Reshaping a nanobody against an antibiotic biosynthesis monooxygenase

A lysine on a strand of this target, an antibiotic biosynthesis monooxygenase from Microbacteriaceae, supplies the only positively charged side chain at the binding site. Nearby lie a phenylalanine and a helical surface rich in threonine and alanine. Every structure and every verdict on binding here comes from computed predictions of the interface, with nothing measured.

The target sequence is: MIVITGGVAVSPDEVAAISAAAADFAAECRKEAGNIDYRLSWDISEPNRIVLNEAWDDVPSYDLHTTQPHVAAWTTLIAAASLEAPAFTKYTATPYTP

The starting binder, a nanobody of 124 residues, is: QVQLQESGGGLVQAGGSLKLSCTASGLIDDAFWMGWFRQIARKKREFVASIIVKGNQLNYLDSVKGRFIISRDDAKNTLYLQMNSLKPEDTAVYYCAAGEDESEDDTGRLGFYWGQGTQVTVSS

Folding the sequences together gives this model.
Amino acid sequence: MIVITGGVAVSPDEVAAISAAAADFAAECRKEAGNIDYRLSWDISEPNRIVLNEAWDDVPSYDLHTTQPHVAAWTTLIAAASLEAPAFTKYTATPYTP
Amino acid sequence: QVQLQESGGGLVQAGGSLKLSCTASGLIDDAFWMGWFRQIARKKREFVASIIVKGNQLNYLDSVKGRFIISRDDAKNTLYLQMNSLKPEDTAVYYCAAGEDESEDDTGRLGFYWGQGTQVTVSS
């Protein structure tokens, strides 16, 4: 299982436009083969910080995701709005089973 | 560890052409996103063009479509922006950007990098 978490602070005046685009983008990502979940959220303590959590079945599923047109469009939108370099971490993960 | 360096900016008359270059130092992993942005004085950065390295998918700002051509030379690890039919409204600082989909080290951290920018000035 591949898990990605991270985020970026964006210009406060972009928050409304980003919210609409983020909802549509996350919904498209959740339709992709091998997606477990894809969530975009605003940080409660920092309302202009968008937070990403995504999970994928395997490396091939994640690799295919990175080539999708909607990913390119989203990356472009976020890069234009970012106040800092985005920071994400990619994990290999297994669900905890005692 | 990835560093981006733009070159090729300058002064050109309206209708002229320029070719911008962006050289990446360090390894570029598969599925690397690369693009060009521009900033007109005291305005927000504006997307210009991008390429997804895997699959060679290109995107353009509507106002530059047909005039600007993004391309990449894998052997030289260099991104290009050919700018044709330049207009005064294309005057800006042009920035190269790149995003990783694999970590360059053992931390798992994915980076997003900006260049220093190169000035393009189009006189009427």

Numbering runs sequentially along each chain, without an antibody scheme. The binder's three variable loops, CDR1, CDR2 and CDR3, contact the target along with several framework residues. Each round alters the running best, which begins as the starting binder.

Round 1 puts valine in place of Ile52 and tyrosine in place of Lys54, both in CDR2. Both old residues lean on the target's Thr67, and Ile52 also meets its Ala72. Adding the pair should make binding weaker. The variant has no reliable placement on the target. Shorter reach at 52 or a ring replacing the charge at 54 could be responsible.

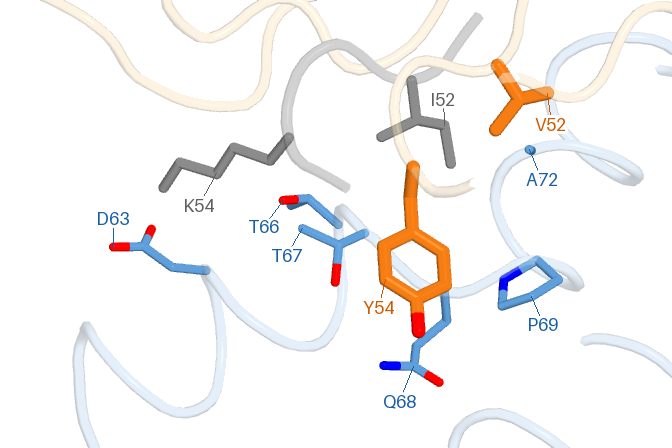
Valine in place of Ile52 and tyrosine in place of Lys54 near the target's Asp63, Thr67 and Ala72, with old side chains gray, new ones orange and target residues blue. Dashes in these pictures mark polar contacts in a single prediction; the description keeps to bonds found in a majority of the models.

Round 2 tries tyrosine in place of Arg109 and valine in place of Leu110, in CDR3. Arg109 only grazes the target's Phe88 and Thr89, while Leu110 rests against its Phe88 and Lys90 and forms a backbone hydrogen bond with Phe88. Of the two designs, the better predicted binder is the running best. The variant's position is uncertain, and neither mutation can be blamed separately.

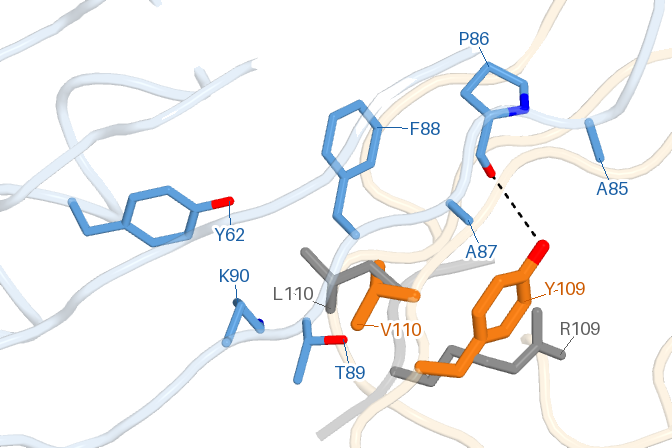
Tyrosine in place of Arg109 and valine in place of Leu110, beside the target's Phe88, Thr89 and Lys90.

Round 3 places phenylalanine alone in place of Leu110, the binder's contact with Phe88 and Lys90. The prediction is essentially no change from the running best, so leucine stays. The ring keeps those contacts and reaches the target's Ile4, but the binder's Asp101 loses a hydrogen bond to Lys90. There seems to be room for a larger hydrophobic group, with no net reward.

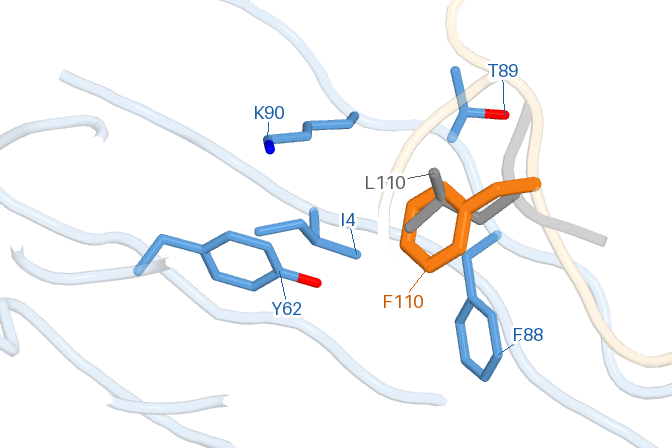
Phenylalanine in place of Leu110, with the target's Ile4, Phe88 and Lys90.

Round 4 puts leucine in place of Ile52, which lies against the target's Thr67 and Ala72. This makes predicted binding stronger, and the variant becomes the running best. Leu52 keeps both contacts and adds the target's Thr66 and Val71. Leucine has the same atoms as isoleucine but branches farther from the backbone, which probably spreads it better over this shallow helical patch.

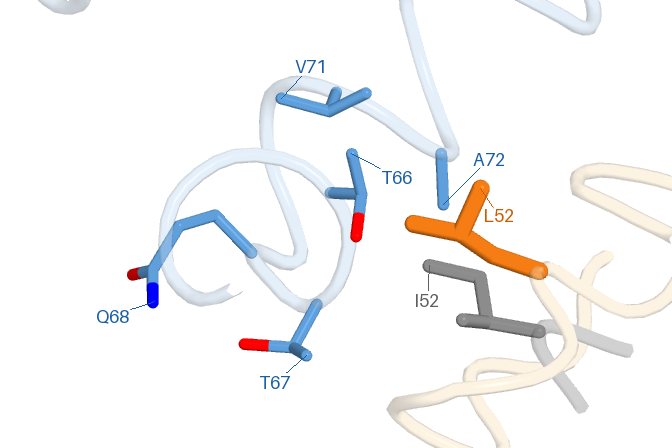
Leucine in place of Ile52, with the target's Thr66, Thr67, Val71 and Ala72.

Round 5 tries tyrosine in place of Asp101, a CDR3 residue with a backbone hydrogen bond to the target's Lys90. In the model, the binder now appears to bind much less tightly. No trustworthy complex emerges. The ring may be too bulky here, and it removes a negative charge beside the lysine.

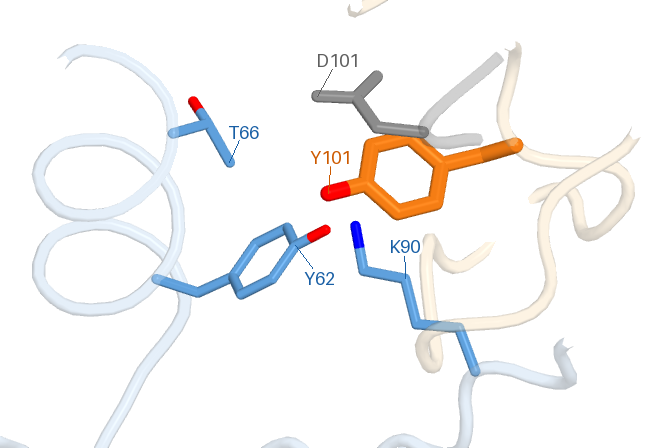
Tyrosine in place of Asp101, laid onto the earlier pose near the target's Tyr62, Thr66 and Lys90.

Round 6 combines tyrosine in place of Trp33, in CDR1, with arginine in place of Lys54. Trp33 covers the target's Thr75 and Ala79, and Lys54 now forms a salt bridge with its Asp63. Adding these should make binding much tighter, and both are carried forward. Tyr33 retains Thr75 and hydrogen-bonds to the target's Thr76. Arg54 keeps the salt bridge, lies against Asp63 and Thr67, and hydrogen-bonds to Thr66. Both plausibly suit the threonine hydroxyls, though their shares of the gain are unknown.

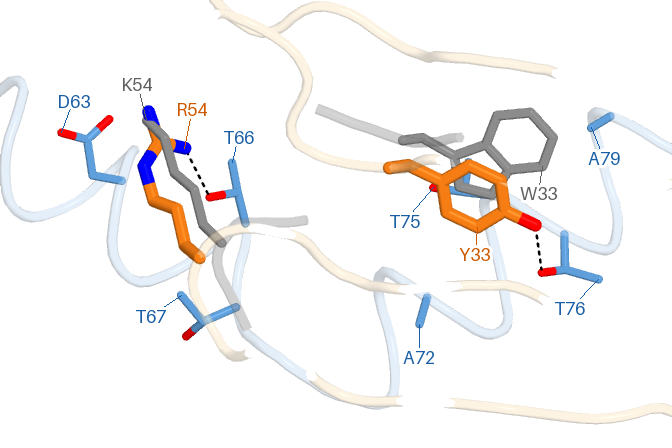
Tyrosine in place of Trp33 and arginine in place of Lys54, with the target's Asp63, Thr66, Thr67, Thr75 and Thr76.

Round 7 puts serine in place of Phe32, in CDR1, and threonine in place of Gly108, in CDR3. Phe32 touches the target's Thr66 and Thr75, and Gly108 bonds backbone to backbone with its Lys90. Between this variant and the running best, the prediction strongly favors the running best. The variant cannot be placed with confidence. Losing the ring or crowding the backbone pairing could each account for that.

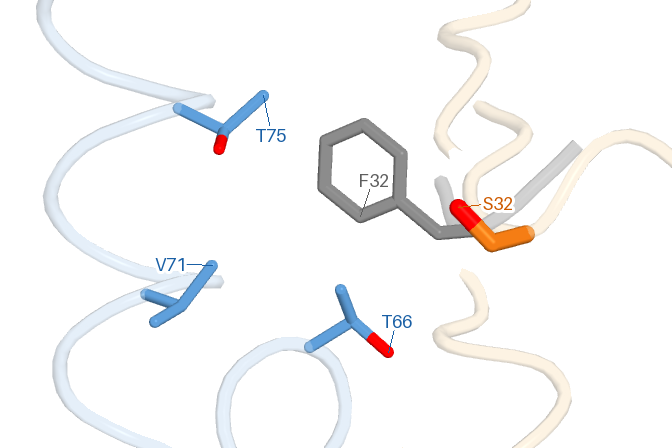
Serine in place of Phe32, laid onto the earlier pose beside the target's Thr66, Val71 and Thr75.

Round 8 tests isoleucine in place of Leu110, which sits against the target's Phe88 and Lys90. The computed result is a large regression from the running best. Ile110 keeps those contacts and the backbone bond, and even adds the target's Ile4 and Tyr62, while a few contacts elsewhere shift. That hardly explains the drop. Branching next to the backbone, shared by isoleucine and valine but not by leucine or phenylalanine, may fit poorly here.

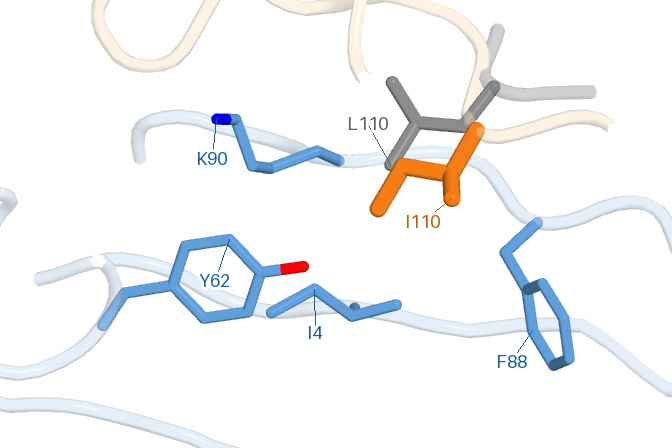
Isoleucine in place of Leu110, with the target's Ile4, Tyr62, Phe88 and Lys90.

Round 9 tries tyrosine in place of Phe112. This CDR3 residue nestles against the target's Thr75, Ala79 and Pro86, and forms a backbone hydrogen bond with Pro86. The mutation makes predicted binding far weaker. The model finds no dependable arrangement for the pair. Tyrosine adds only a hydroxyl, which may lack space or a partner in this largely nonpolar spot.

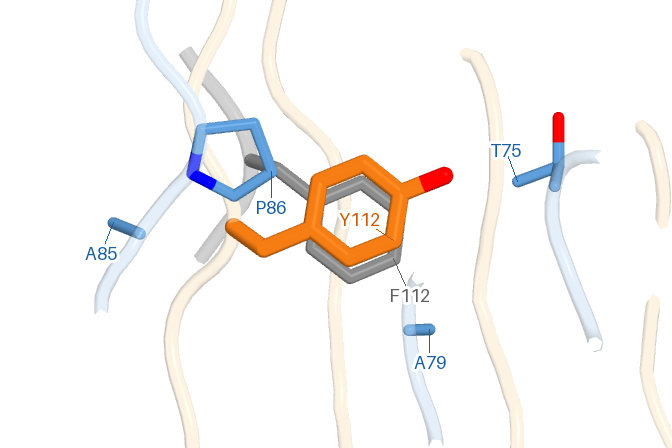
Tyrosine in place of Phe112, with the target's Thr75, Ala79 and Pro86.

Round 10 puts histidine in place of Arg109, which brushes the target's Phe88 and Thr89. With it, the modelled binder appears to hold the target much less tightly. His109 skims only Phe88, and the binder's Asp101 loses its bond to Lys90. Such small changes explain little, though arginine might help organize the acidic CDR3 loop.

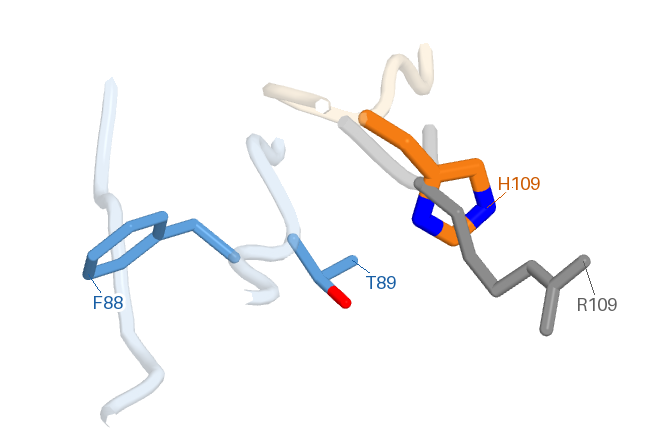
Histidine in place of Arg109, beside the target's Phe88 and Thr89.

Round 11 tries serine in place of Gly55, a CDR2 residue that only just reaches the target's Thr67. Adding serine should make binding tighter, and it joins the running best. Ser55 settles against Thr67 and the binder's Asp101 gains contact with the target's Thr66, although Arg54 loses its hydrogen bond there. A small side chain probably fills a gap that glycine leaves open.

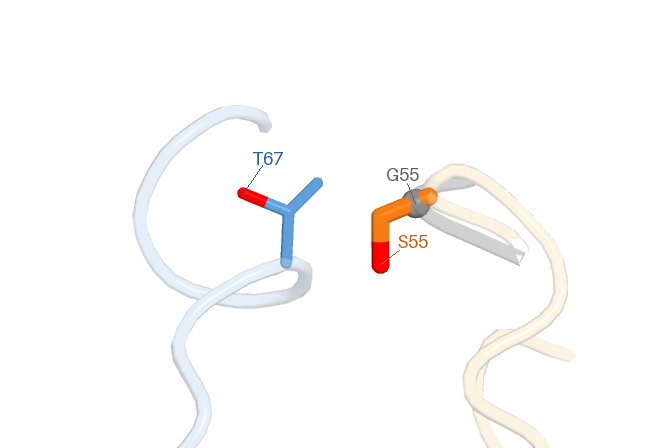
Serine in place of Gly55, next to the target's Thr67.

Round 12 puts tryptophan in place of Gly99, a CDR3 residue with no lasting target contact. The better predicted binder, by a wide margin, is the running best. The variant lacks a convincing position on the target. So large a ring at the base of CDR3 may displace the loop.

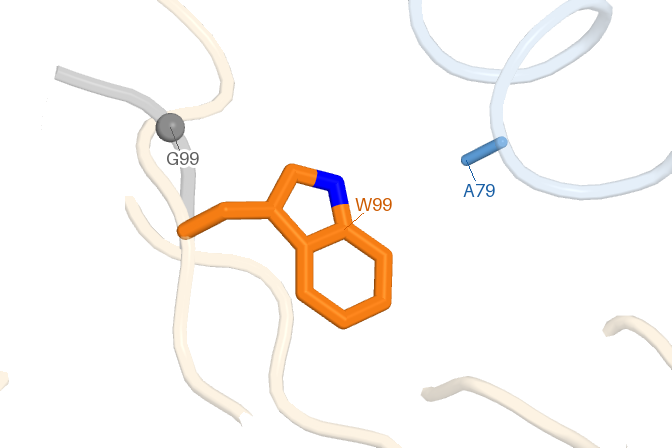
Tryptophan in place of Gly99, near the target's Ala79.

Round 13 tests leucine in place of Phe112, which lies against the target's Ala79 and Pro86. The prediction is a steep step down from the running best. Leu112 still touches both, but the binder's Asp101 loses the target's Tyr62 and Thr66, and its Lys44 loses a salt bridge to the target's Asp13. Since tyrosine also fares badly, this spot seems to prefer a flat ring without a polar tip.

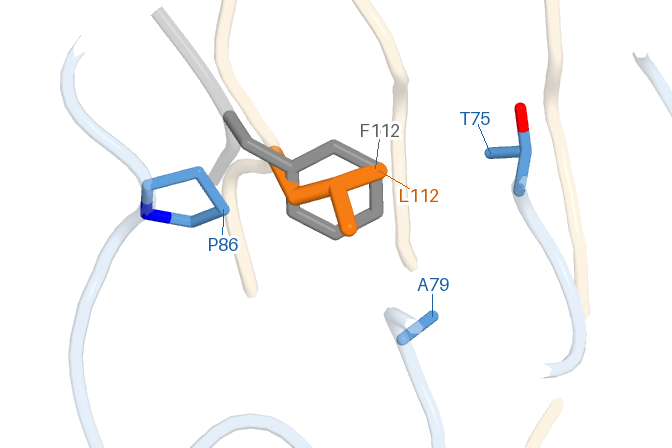
Leucine in place of Phe112, with the target's Thr75, Ala79 and Pro86.

Round 14 returns to isoleucine in place of Leu110, still against the target's Phe88 and Lys90, now with Ser55 in the binder. The mutation makes computed binding much weaker. Ile110 preserves leucine's contacts, while Ser55 leaves the target's Thr67. The repeat supports a dislike of isoleucine here, though the local contacts do not reveal why.

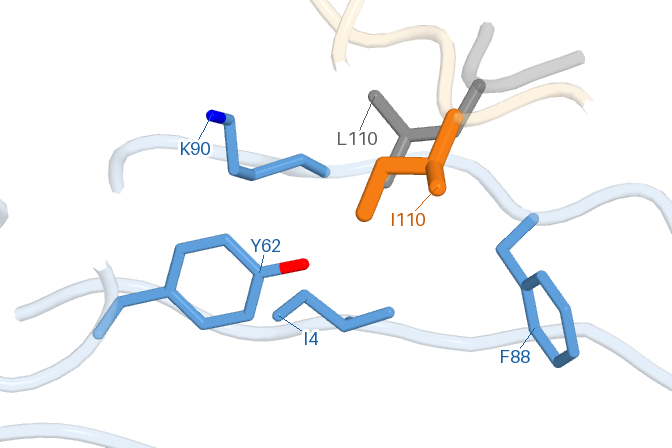
Isoleucine in place of Leu110, among the target's Ile4, Tyr62, Phe88 and Lys90.

Round 15 pairs tyrosine in place of Gln57, in CDR2, with tryptophan in place of Gly99. Gln57 touches the target's Pro69, and Gly99 makes no regular contact. With both mutations, the binder is expected to bind far less tightly. Its placement is unresolved. Trp99 alone does the same, so this says little about Tyr57.

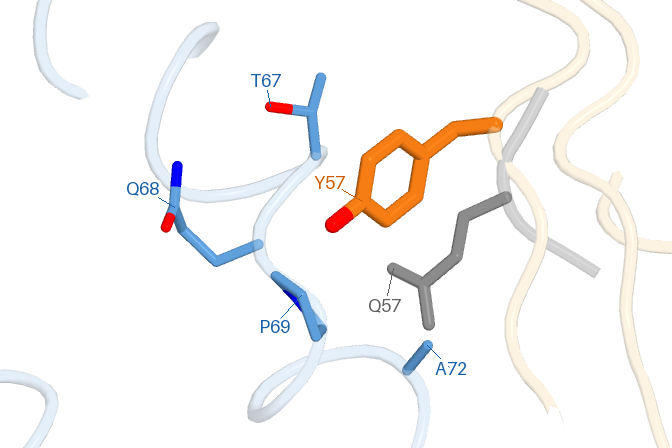
Tyrosine in place of Gln57, near the target's Thr67, Pro69 and Ala72.

Round 16 tries proline in place of Asp105, a CDR3 residue that stays clear of the target. Adding proline should make binding much weaker. Pro105 also stays clear, but the binder's Ser55 loses Thr67, and its Asp101 loses Thr66 and trades its backbone bond to Lys90 for a salt bridge. Proline restricts the backbone and may reshape the loop.

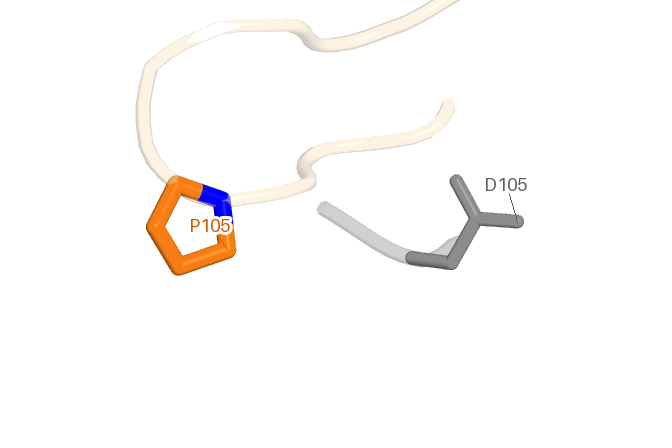
Proline in place of Asp105, with the old binder laid onto the new pose and no target residue close enough to draw.

Round 17 puts isoleucine in place of Thr107, a CDR3 residue in glancing contact with the target's Thr89. Of the two designs, the running best is predicted to bind far better. Ile107 only skims the target's Thr89, Lys90 and Tyr91, while the binder's Ser55 and Asp101 lose their packing against the helix. The extra hydrophobic surface apparently finds nowhere to bury itself.

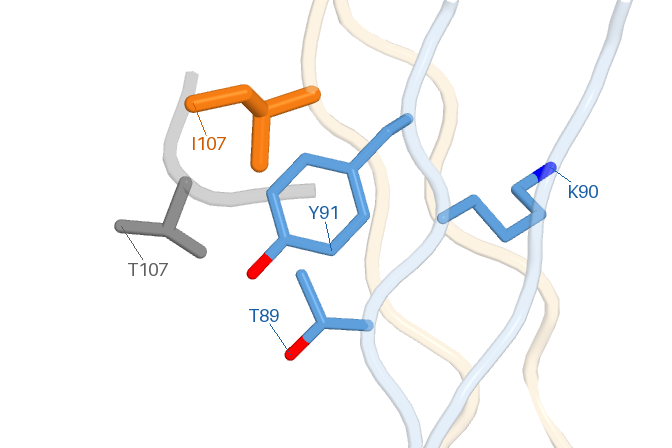
Isoleucine in place of Thr107, with the old binder laid onto the new pose beside the target's Thr89, Lys90 and Tyr91.

Round 18 combines glutamate in place of Asp106, a CDR3 residue without steady target contact, and leucine in place of Phe112, which meets the target's Ala79 and Pro86. The modelled outcome is a large regression from the running best. Glu106 stays away from the target and Leu112 keeps both neighbors. Leu112 alone fares similarly, so glutamate offers no evident rescue and its own effect is unclear.

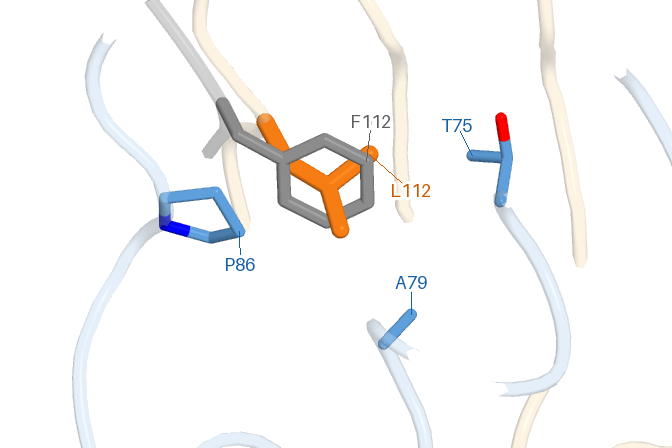
Leucine in place of Phe112, beside the target's Thr75, Ala79 and Pro86.

Round 19 tests leucine in place of Glu102, a CDR3 residue that forms a salt bridge with the target's Lys90 but also sits near its like-charged Asp63. This makes predicted binding weaker. Leu102 holds no target contact, and the binder's Asp101 loses Tyr62 and Thr66. The salt bridge seems to be worth more than relief from the repulsion.

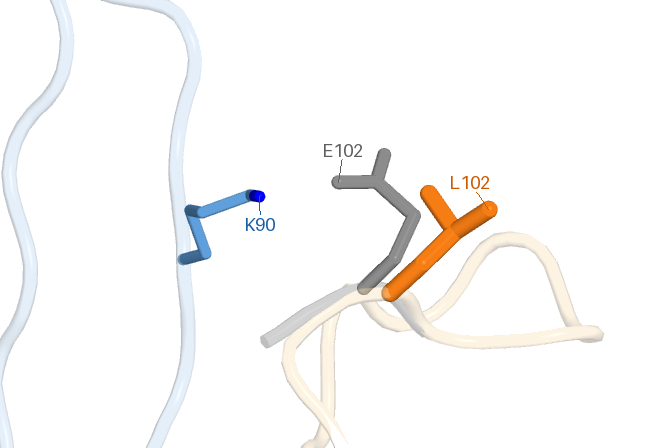
Leucine in place of Glu102, near the target's Lys90.

The best design overall is the one from round 11, carrying Tyr33, Leu52, Arg54 and Ser55. It is predicted to bind far better than the starting binder, with a confidently modelled interface.

Its sequence is: QVQLQESGGGLVQAGGSLKLSCTASGLIDDAFYMGWFRQIARKKREFVASILVRSNQLNYLDSVKGRFIISRDDAKNTLYLQMNSLKPEDTAVYYCAAGEDESEDDTGRLGFYWGQGTQVTVSS

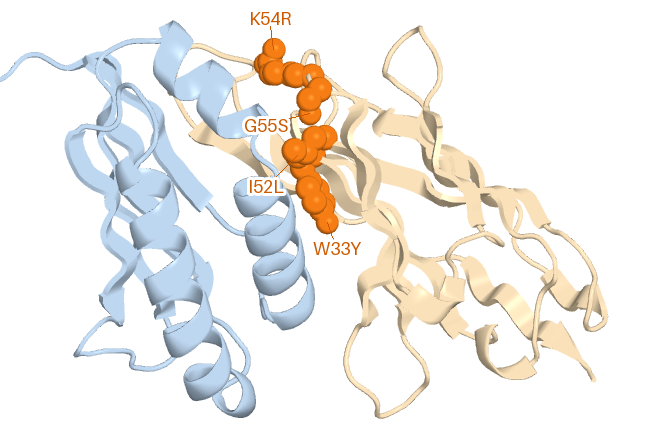
The whole final complex, with the target pale blue, the binder pale orange and side chains that differ from the start as orange spheres.

Along the target's helical surface, the predictions favor close packing with well-placed polar groups: leucine at binder position 52 against Thr67 and Ala72, a small serine at 55 against Thr67, and tyrosine at 33 reaching Thr75 and Thr76. Arginine at 54 is favored only jointly with that tyrosine, and it shows no steady contact in the final model. The binder's framework adds Phe37, Phe47 and Trp114 against the target's Thr76, Ala79 and Ala80, and Lys44 against its Asp13 and Glu14, though no round tests these.

At the target's strand, the predictions favor the original CDR3. The binder's Gly108 and Leu110 pair their backbones with Lys90 and Phe88, and its acidic Asp101 and Glu102 sit by Lys90. Position 110 suits leucine or phenylalanine, and 112 suits phenylalanine against the target's Ala79 and Pro86. The changes to avoid are isoleucine at 110, tyrosine or leucine at 112, bulky rings at 99 or 101, and leucine at 102. Even binder positions 105, 107 and 109, with little or no target contact, are predicted to do best with their original residues among those tried.